# Fitting a minibinder to the exonuclease domain of ERI3

The starting design is a 70-residue minibinder that lays two helices against the exonuclease domain of human ERI1 exoribonuclease 3 (ERI3).

Target sequence: FLVLDFEATCDKPQIHPQEIIEFPILKLNGRTMEIESTFHMYVQPVVHPQLTPFCTELTGIIQAMVDGQPSLQQVLERVDEWMAKEGLLDPNVKSIFVTCGDWDLKVMLPGQCQYLGLPVADYFKQWINLKKAYSFAMGCWPKNGLLDMNKGLSLQHIGRPHSGIDDCKNIANIM

Starting binder: SLREKQRRIRLGMYKQAARLSDPETRLVYVKMYIEYSDPTKEDLREMEAVVRELGDERAAREVREAIGRR

The predicted pose of the binder on its target:
Amino acid sequence: FLVLDFEATCDKPQIHPQEIIEFPILKLNGRTMEIESTFHMYVQPVVHPQLTPFCTELTGIIQAMVDGQPSLQQVLERVDEWMAKEGLLDPNVKSIFVTCGDWDLKVMLPGQCQYLGLPVADYFKQWINLKKAYSFAMGCWPKNGLLDMNKGLSLQHIGRPHSGIDDCKNIANIM
Amino acid sequence: SLREKQRRIRLGMYKQAARLSDPETRLVYVKMYIEYSDPTKEDLREMEAVVRELGDERAAREVREAIGRR
Repeated sequence: FLVLDFEATCDKPQIHPQEIIEFPILKLNGRTMEIESTFHMYVQPVVHPQLTPFCTELTGIIQAMVDGQPSLQQVLERVDEWMAKEGLLDPNVKSIFVTCGDWDLKVMLPGQCQYLGLPVADYFKQWINLKKAYSFAMGCWPKNGLLDMNKGLSLQHIGRPHSGIDDCKNIANIM
Repeated sequence: SLREKQRRIRLGMYKQAARLSDPETRLVYVKMYIEYSDPTKEDLREMEAVVRELGDERAAREVREAIGRR
């Protein structure tokens, strides 16, 4: 399993376009459910290069963390290299992304790639929606995402809410 | 218990994987589910229903044989 949870630029009222600023992926072993490898990079936003105070308060990502970081295009190249290094591009190895909801891989990544004229890699086009699996198991929809899922399972939240890497760890702990 | 809830969450996850996949890939996920997720007979009956709905006789046989071993 490949656990992913983006963080992106945001504000109230919402800015357009939104841009990914944190790109975490956890490789989980399907047998042990242990983390075998981690991809984690911050991404420099270009359309709205200054993070809003709202975004920083929500995500904990400050300007210094994104300044000087690679572009989304460069980060996607690094992801493809990491996928190859981990043996995930081998057709004999079966893996699938896991996200908390559909936003990350249905809306955010495709939308930013379209804005930039970038292709979306085929491995980003299929994912398991953890909210659907949780709802199946528990009989209720987790309206507040990870907060509701952890509460329903009596799990303690790991790290900072709306930190992309910490949210990935919580997703992994649920499954 | 937490483990029972997680077992059901994994069933929900593998049901999504089965529906997204071609028959050869689906068979791999079904075998992984049986081996790694410690499913109950009830869980296996639910997975069988999904693969039968998809018309996948090979996956359905794999699940039925797993039920018989329990």

Helix 1 makes most of the contacts. Its Leu2, Ile9 and Met13 rest on hydrophobic target side chains, while Lys5, Gln6, Arg10 and Gln16 hydrogen-bond to the target's backbone. Helix 2 lies along target Lys94, Gly30 and Arg31.

Each round makes substitutions in the template, the best design so far. All structures and effects on binding are computed predictions, not measurements.

## Polar contacts on helix 1

What does Q16M do to a glutamine that touches target Ile128 and hydrogen-bonds to the backbone of Asn129? It is expected to reduce affinity. Methionine reaches target Ile128, Lys132 and Ala133, but the hydrogen bond disappears and binder Lys15 leaves target Phe136. Extra packing seems a poor trade for that bond.

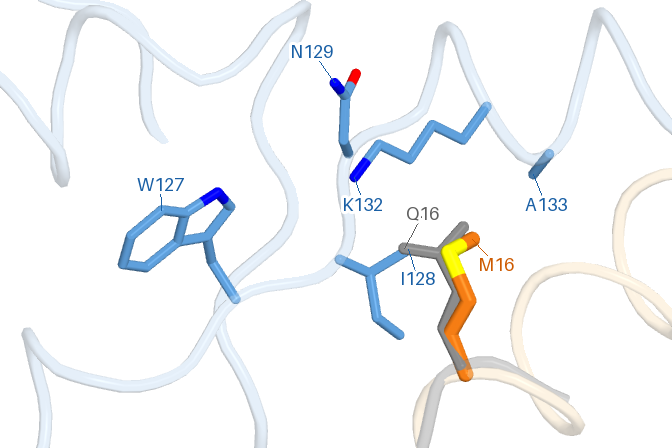
Q16M near target Ile128, Asn129 and Lys132, with the old side chain gray, the new one orange and target residues blue. In every panel, a dashed line is a polar contact in that particular model; some don't hold up in repeat predictions, and the text doesn't count them.

Binder Arg10 touches target Met33 and bonds to the backbone of Met175, so how does R10Q fare? It is expected to enhance affinity slightly and joins the template. Glutamine keeps the Met33 contact without the bond, so the contacts don't explain the gain.

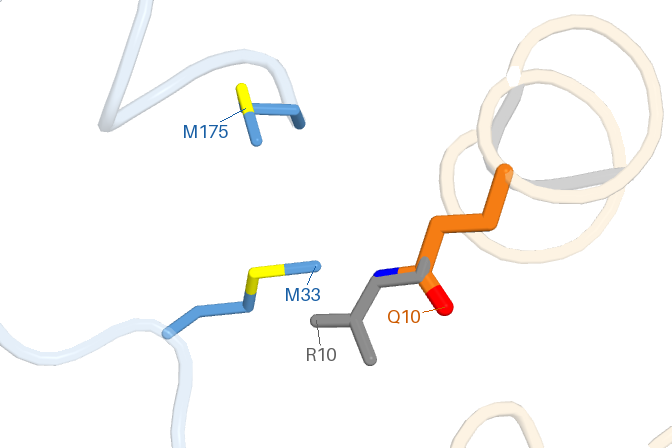
R10Q beside target Met33 and Met175.

## Across both helices

Does V28E matter, where valine rests against target Lys94? Predicted affinity is essentially unchanged, and Val28 stays. Glutamate touches the lysine without forming a salt bridge, while binder Gln10, Leu20 and Thr25 each give up an interaction.

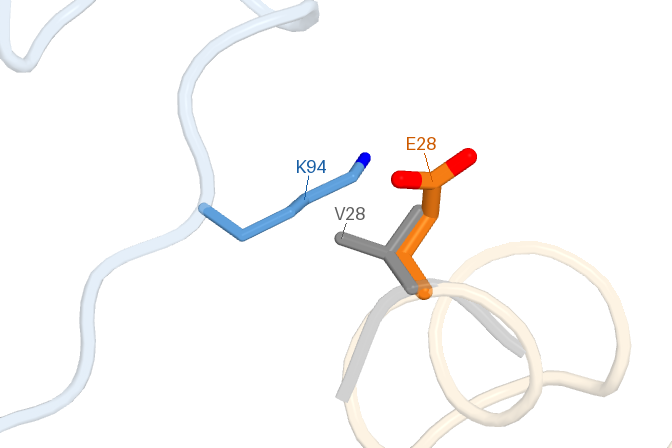
V28E beside target Lys94.

What about Q6K, Q10R and Y36W together? Binder Gln6 bonds to the backbone of target Asn173, Gln10 touches target Met33, and Tyr36 covers target Gly30 and Arg31. The set is expected to reduce affinity. Those partners remain and Arg10 regains its bond, but binder Leu20 and Tyr29 lose contact with target Gln126 and Ile96, respectively. These indirect losses may contribute.

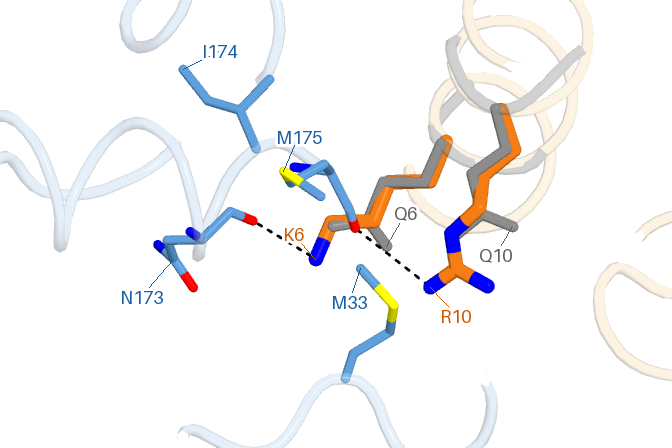
Q6K and Q10R near target Met33, Asn173 and Met175.

How do L11F, M13I, Q16I and Y36N combine? Binder Leu11 touches target Phe136, and Met13 nestles among target Phe1, Val98, Ile128 and Met175. Gln16 and Tyr36 sit as before. This combination is expected to reduce affinity. Binder Asn36 bonds to the backbone of target Gly30, but Ile13 misses target Val98, Ile16 cannot make glutamine's bond, and Tyr29 lets go of its target loop. The losses plausibly outweigh the gains, though no single substitution can be blamed.

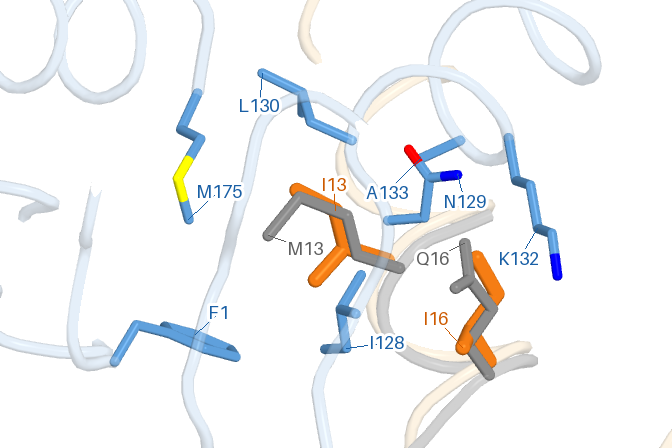
M13I and Q16I near target Phe1, Ile128, Asn129 and Met175.

And Y36W alone, replacing the tyrosine over target Gly30 and Arg31? Affinity is expected to hold steady, so the template keeps tyrosine. Tryptophan covers the same residues, suggesting either ring serves, although binder Tyr29 slips off target Ile96.

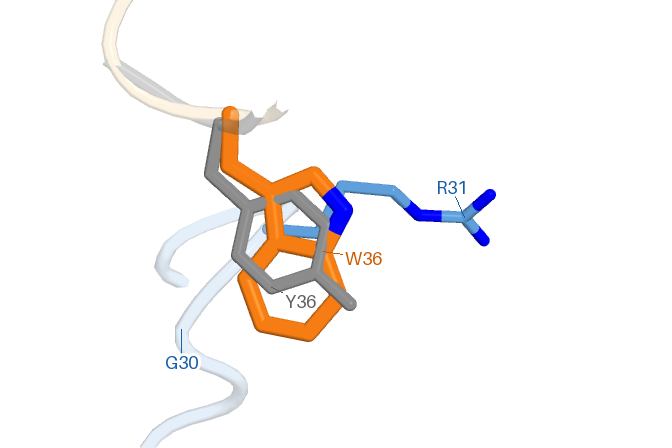
Y36W beside target Gly30 and Arg31.

## Along helix 1

What happens when Q6M replaces the glutamine bonded to target Asn173? The substitution is expected to reduce affinity. Methionine only grazes that stretch, and binder Gln10 and Leu20 lose their contacts. An exposed backbone probably needs a polar partner here.

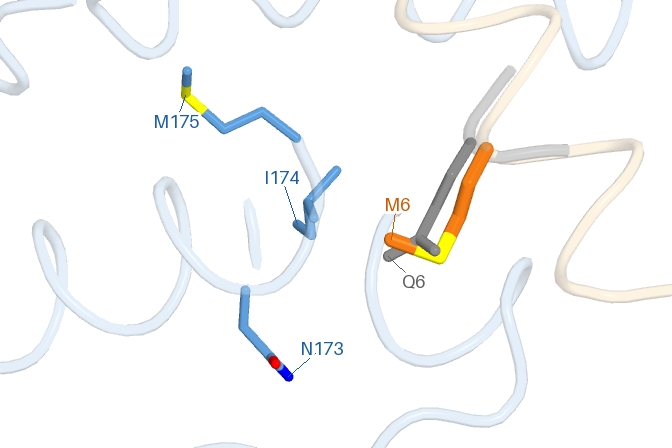
Q6M beside target Asn173, Ile174 and Met175.

How does the helix respond to L2F, Q6F, I9F and Q16D? Besides both backbone-bonding glutamines, these replace Leu2, on target Leu153 and Leu155, and Ile9, on target Tyr134, Ala137 and Leu153. They are expected to reduce affinity greatly. The binder has no reliable predicted placement, so new contacts cannot be read. Crowding by the rings and lost hydrogen bonds are both possible causes.

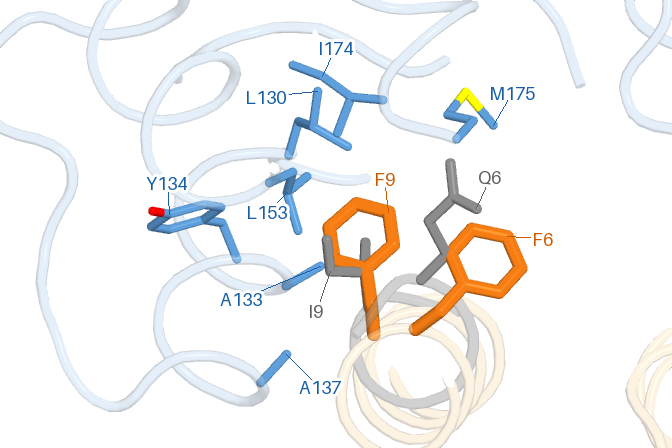
I9F and Q6F with target Tyr134, Ala137, Leu153 and Ile174.

Binder Leu20 bonds to target Gln126 through its backbone, so does L20N make a difference? It is expected to reduce affinity. Asparagine bonds to the backbone of target Trp127 instead, and binder Gln16 gains packing on target Asn129. The exchange may seat this end of the helix less well.

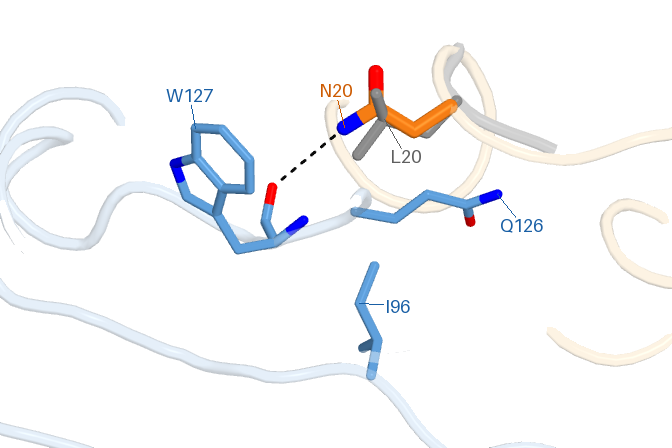
L20N near target Ile96, Gln126 and Trp127.

What of Q16H, a polar ring in place of the glutamine at target Ile128 and Asn129? This is expected to reduce affinity sharply. Histidine hardly engages the site, and binder Leu20 and Tyr29 lose their hydrogen bonds too. Glutamine's reach and geometry appear to matter beyond polarity alone.

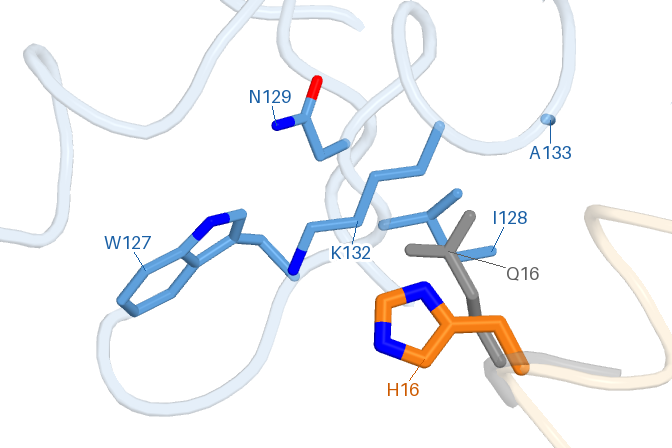
Q16H beside target Trp127, Ile128 and Asn129.

## Helix 2 and the target loops

What follows from G12L, T25Q, V28D and Y36E? Binder Gly12 skims target Ala133 and Phe136, Thr25 bonds to target Lys94, Val28 touches that lysine, and Tyr36 lies on target Gly30 and Arg31. Together they are expected to reduce affinity. The new acids form salt bridges with Lys94 and Arg31, but Gln25 loses threonine's bond. Leu12 meets target Ala133, Phe136 and Ala137 while binder Arg8, Ile9 and Leu11 lose contacts there, perhaps because it displaces them.

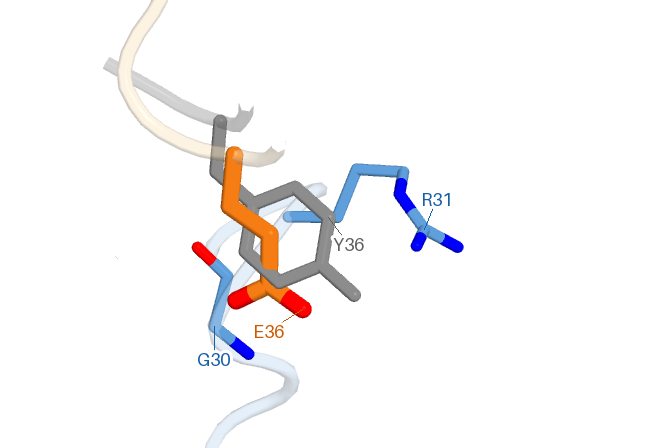
Y36E beside target Gly30 and Arg31.

What if V28E and Y36W, at target Lys94 and Gly30/Arg31, come with M32R, replacing a methionine with no lasting target contact? The trio is expected to enhance affinity and becomes the template. Arg32 lies against Lys94 and hydrogen-bonds to its backbone. Since the other substitutions are each neutral alone, arginine is the likely contributor, though it may depend on them.

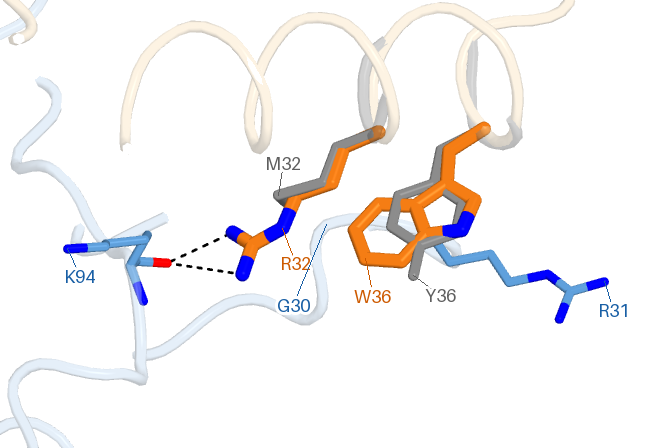
Y36W and M32R near target Gly30, Arg31 and Lys94.

How do Q6K, R32M and W36Y fare? Binder Gln6 now bonds to target Asn173 and Ile174, Arg32 holds target Lys94, and Trp36 covers target Gly30 and Arg31. This round is expected to reduce affinity. Lys6 bonds only to Asn173, and Met32 makes no stable contact. A new salt bridge from binder Glu35 to target Arg31 apparently cannot offset the lost hydrogen bonds.

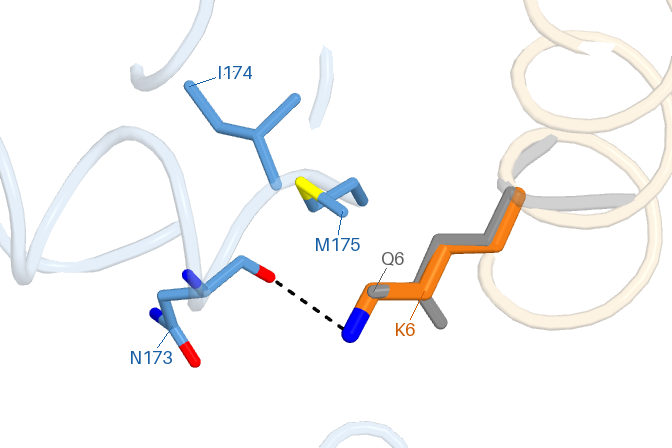
Q6K beside target Asn173, Ile174 and Met175.

What does E28F do where glutamate leans on target Lys94? It is expected to reduce affinity. Phenylalanine still touches the lysine, but binder Thr25 and Arg32 stop bonding to it, and Leu20 releases target Gln126. The bulky ring probably disturbs its neighbors.

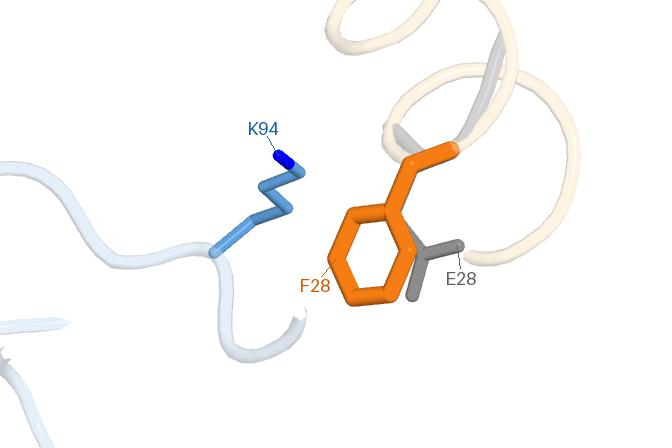
E28F beside target Lys94.

## Around target Met33

What comes of Q10R, K15L, A18V and S37M? In this template, binder Gln10 touches target Met33 and bonds to Met175, Lys15 brushes target Phe136, and Ala18 and Ser37 have no consistent partner. The group is expected to enhance affinity slightly and is carried forward. Leu15 settles on Phe136 and Met37 on Met33, while Arg10 keeps glutamine's contacts and Val18 stays off the target. Added hydrophobic packing is a plausible reason, though no substitution is isolated.

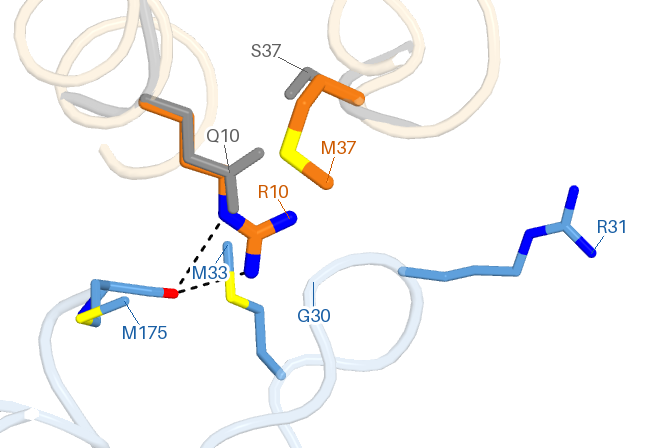
Q10R and S37M near target Arg31, Met33 and Met175.

And M37W, replacing the methionine on target Met33? It is expected to reduce affinity greatly. Tryptophan touches target Arg31 and Met33, but binder Arg10 loses Met33 and binder Met13 loses a newly gained contact with target Ala133. The rigid ring may crowd a space that suits a flexible chain.

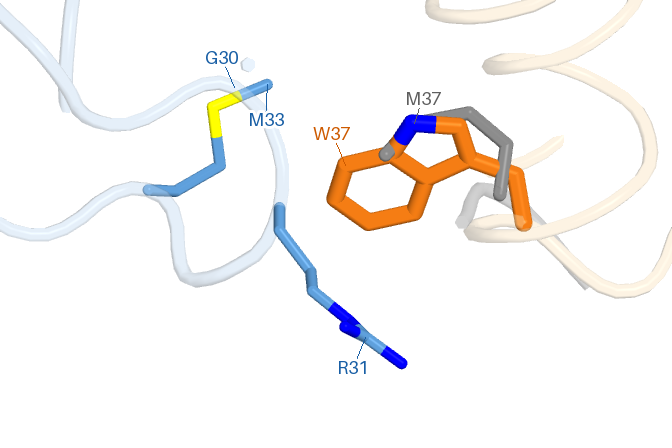
M37W beside target Gly30, Arg31 and Met33.

## The whole interface

The best design carries K15L, A18V, V28E, M32R, Y36W and S37M, with position 10 back to arginine. Its interface is confidently predicted, and together these substitutions are expected to enhance affinity greatly over the start.

Best binder: SLREKQRRIRLGMYLQAVRLSDPETRLEYVKRYIEWMDPTKEDLREMEAVVRELGDERAAREVREAIGRR

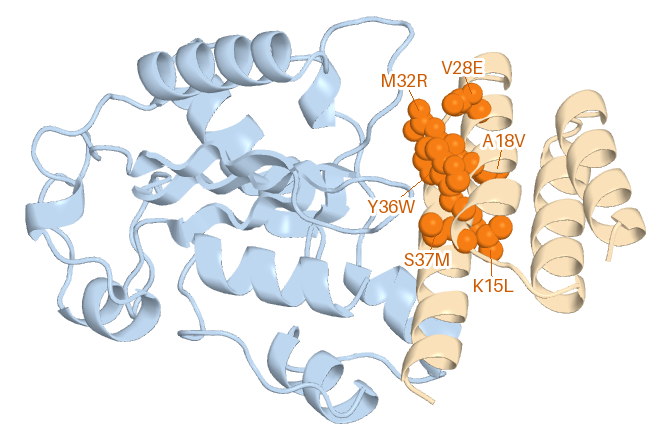
The final complex, with the target pale blue, the binder pale orange and side chains that differ from the start as orange spheres.

The predictions favor a hydrophobic face on helix 1, built from binder Leu2, Ile9 and Met13, with Leu11 and Leu15 against target Phe136. They also favor side chains that hydrogen-bond to the target's backbone, especially Gln6 and Gln16. Every variant replacing either glutamine is expected to reduce affinity, and leucine is preferred to asparagine at 20.

On helix 2, the favored pattern has Thr25, Tyr29 and Arg32 bonding to the loop around target Lys94, valine or glutamate at 28, an aromatic ring at 36 and a flexible methionine at 37. The predictions argue against large rings at 28 or 37, and against adding packing or salt bridges at the expense of the surrounding hydrogen bonds.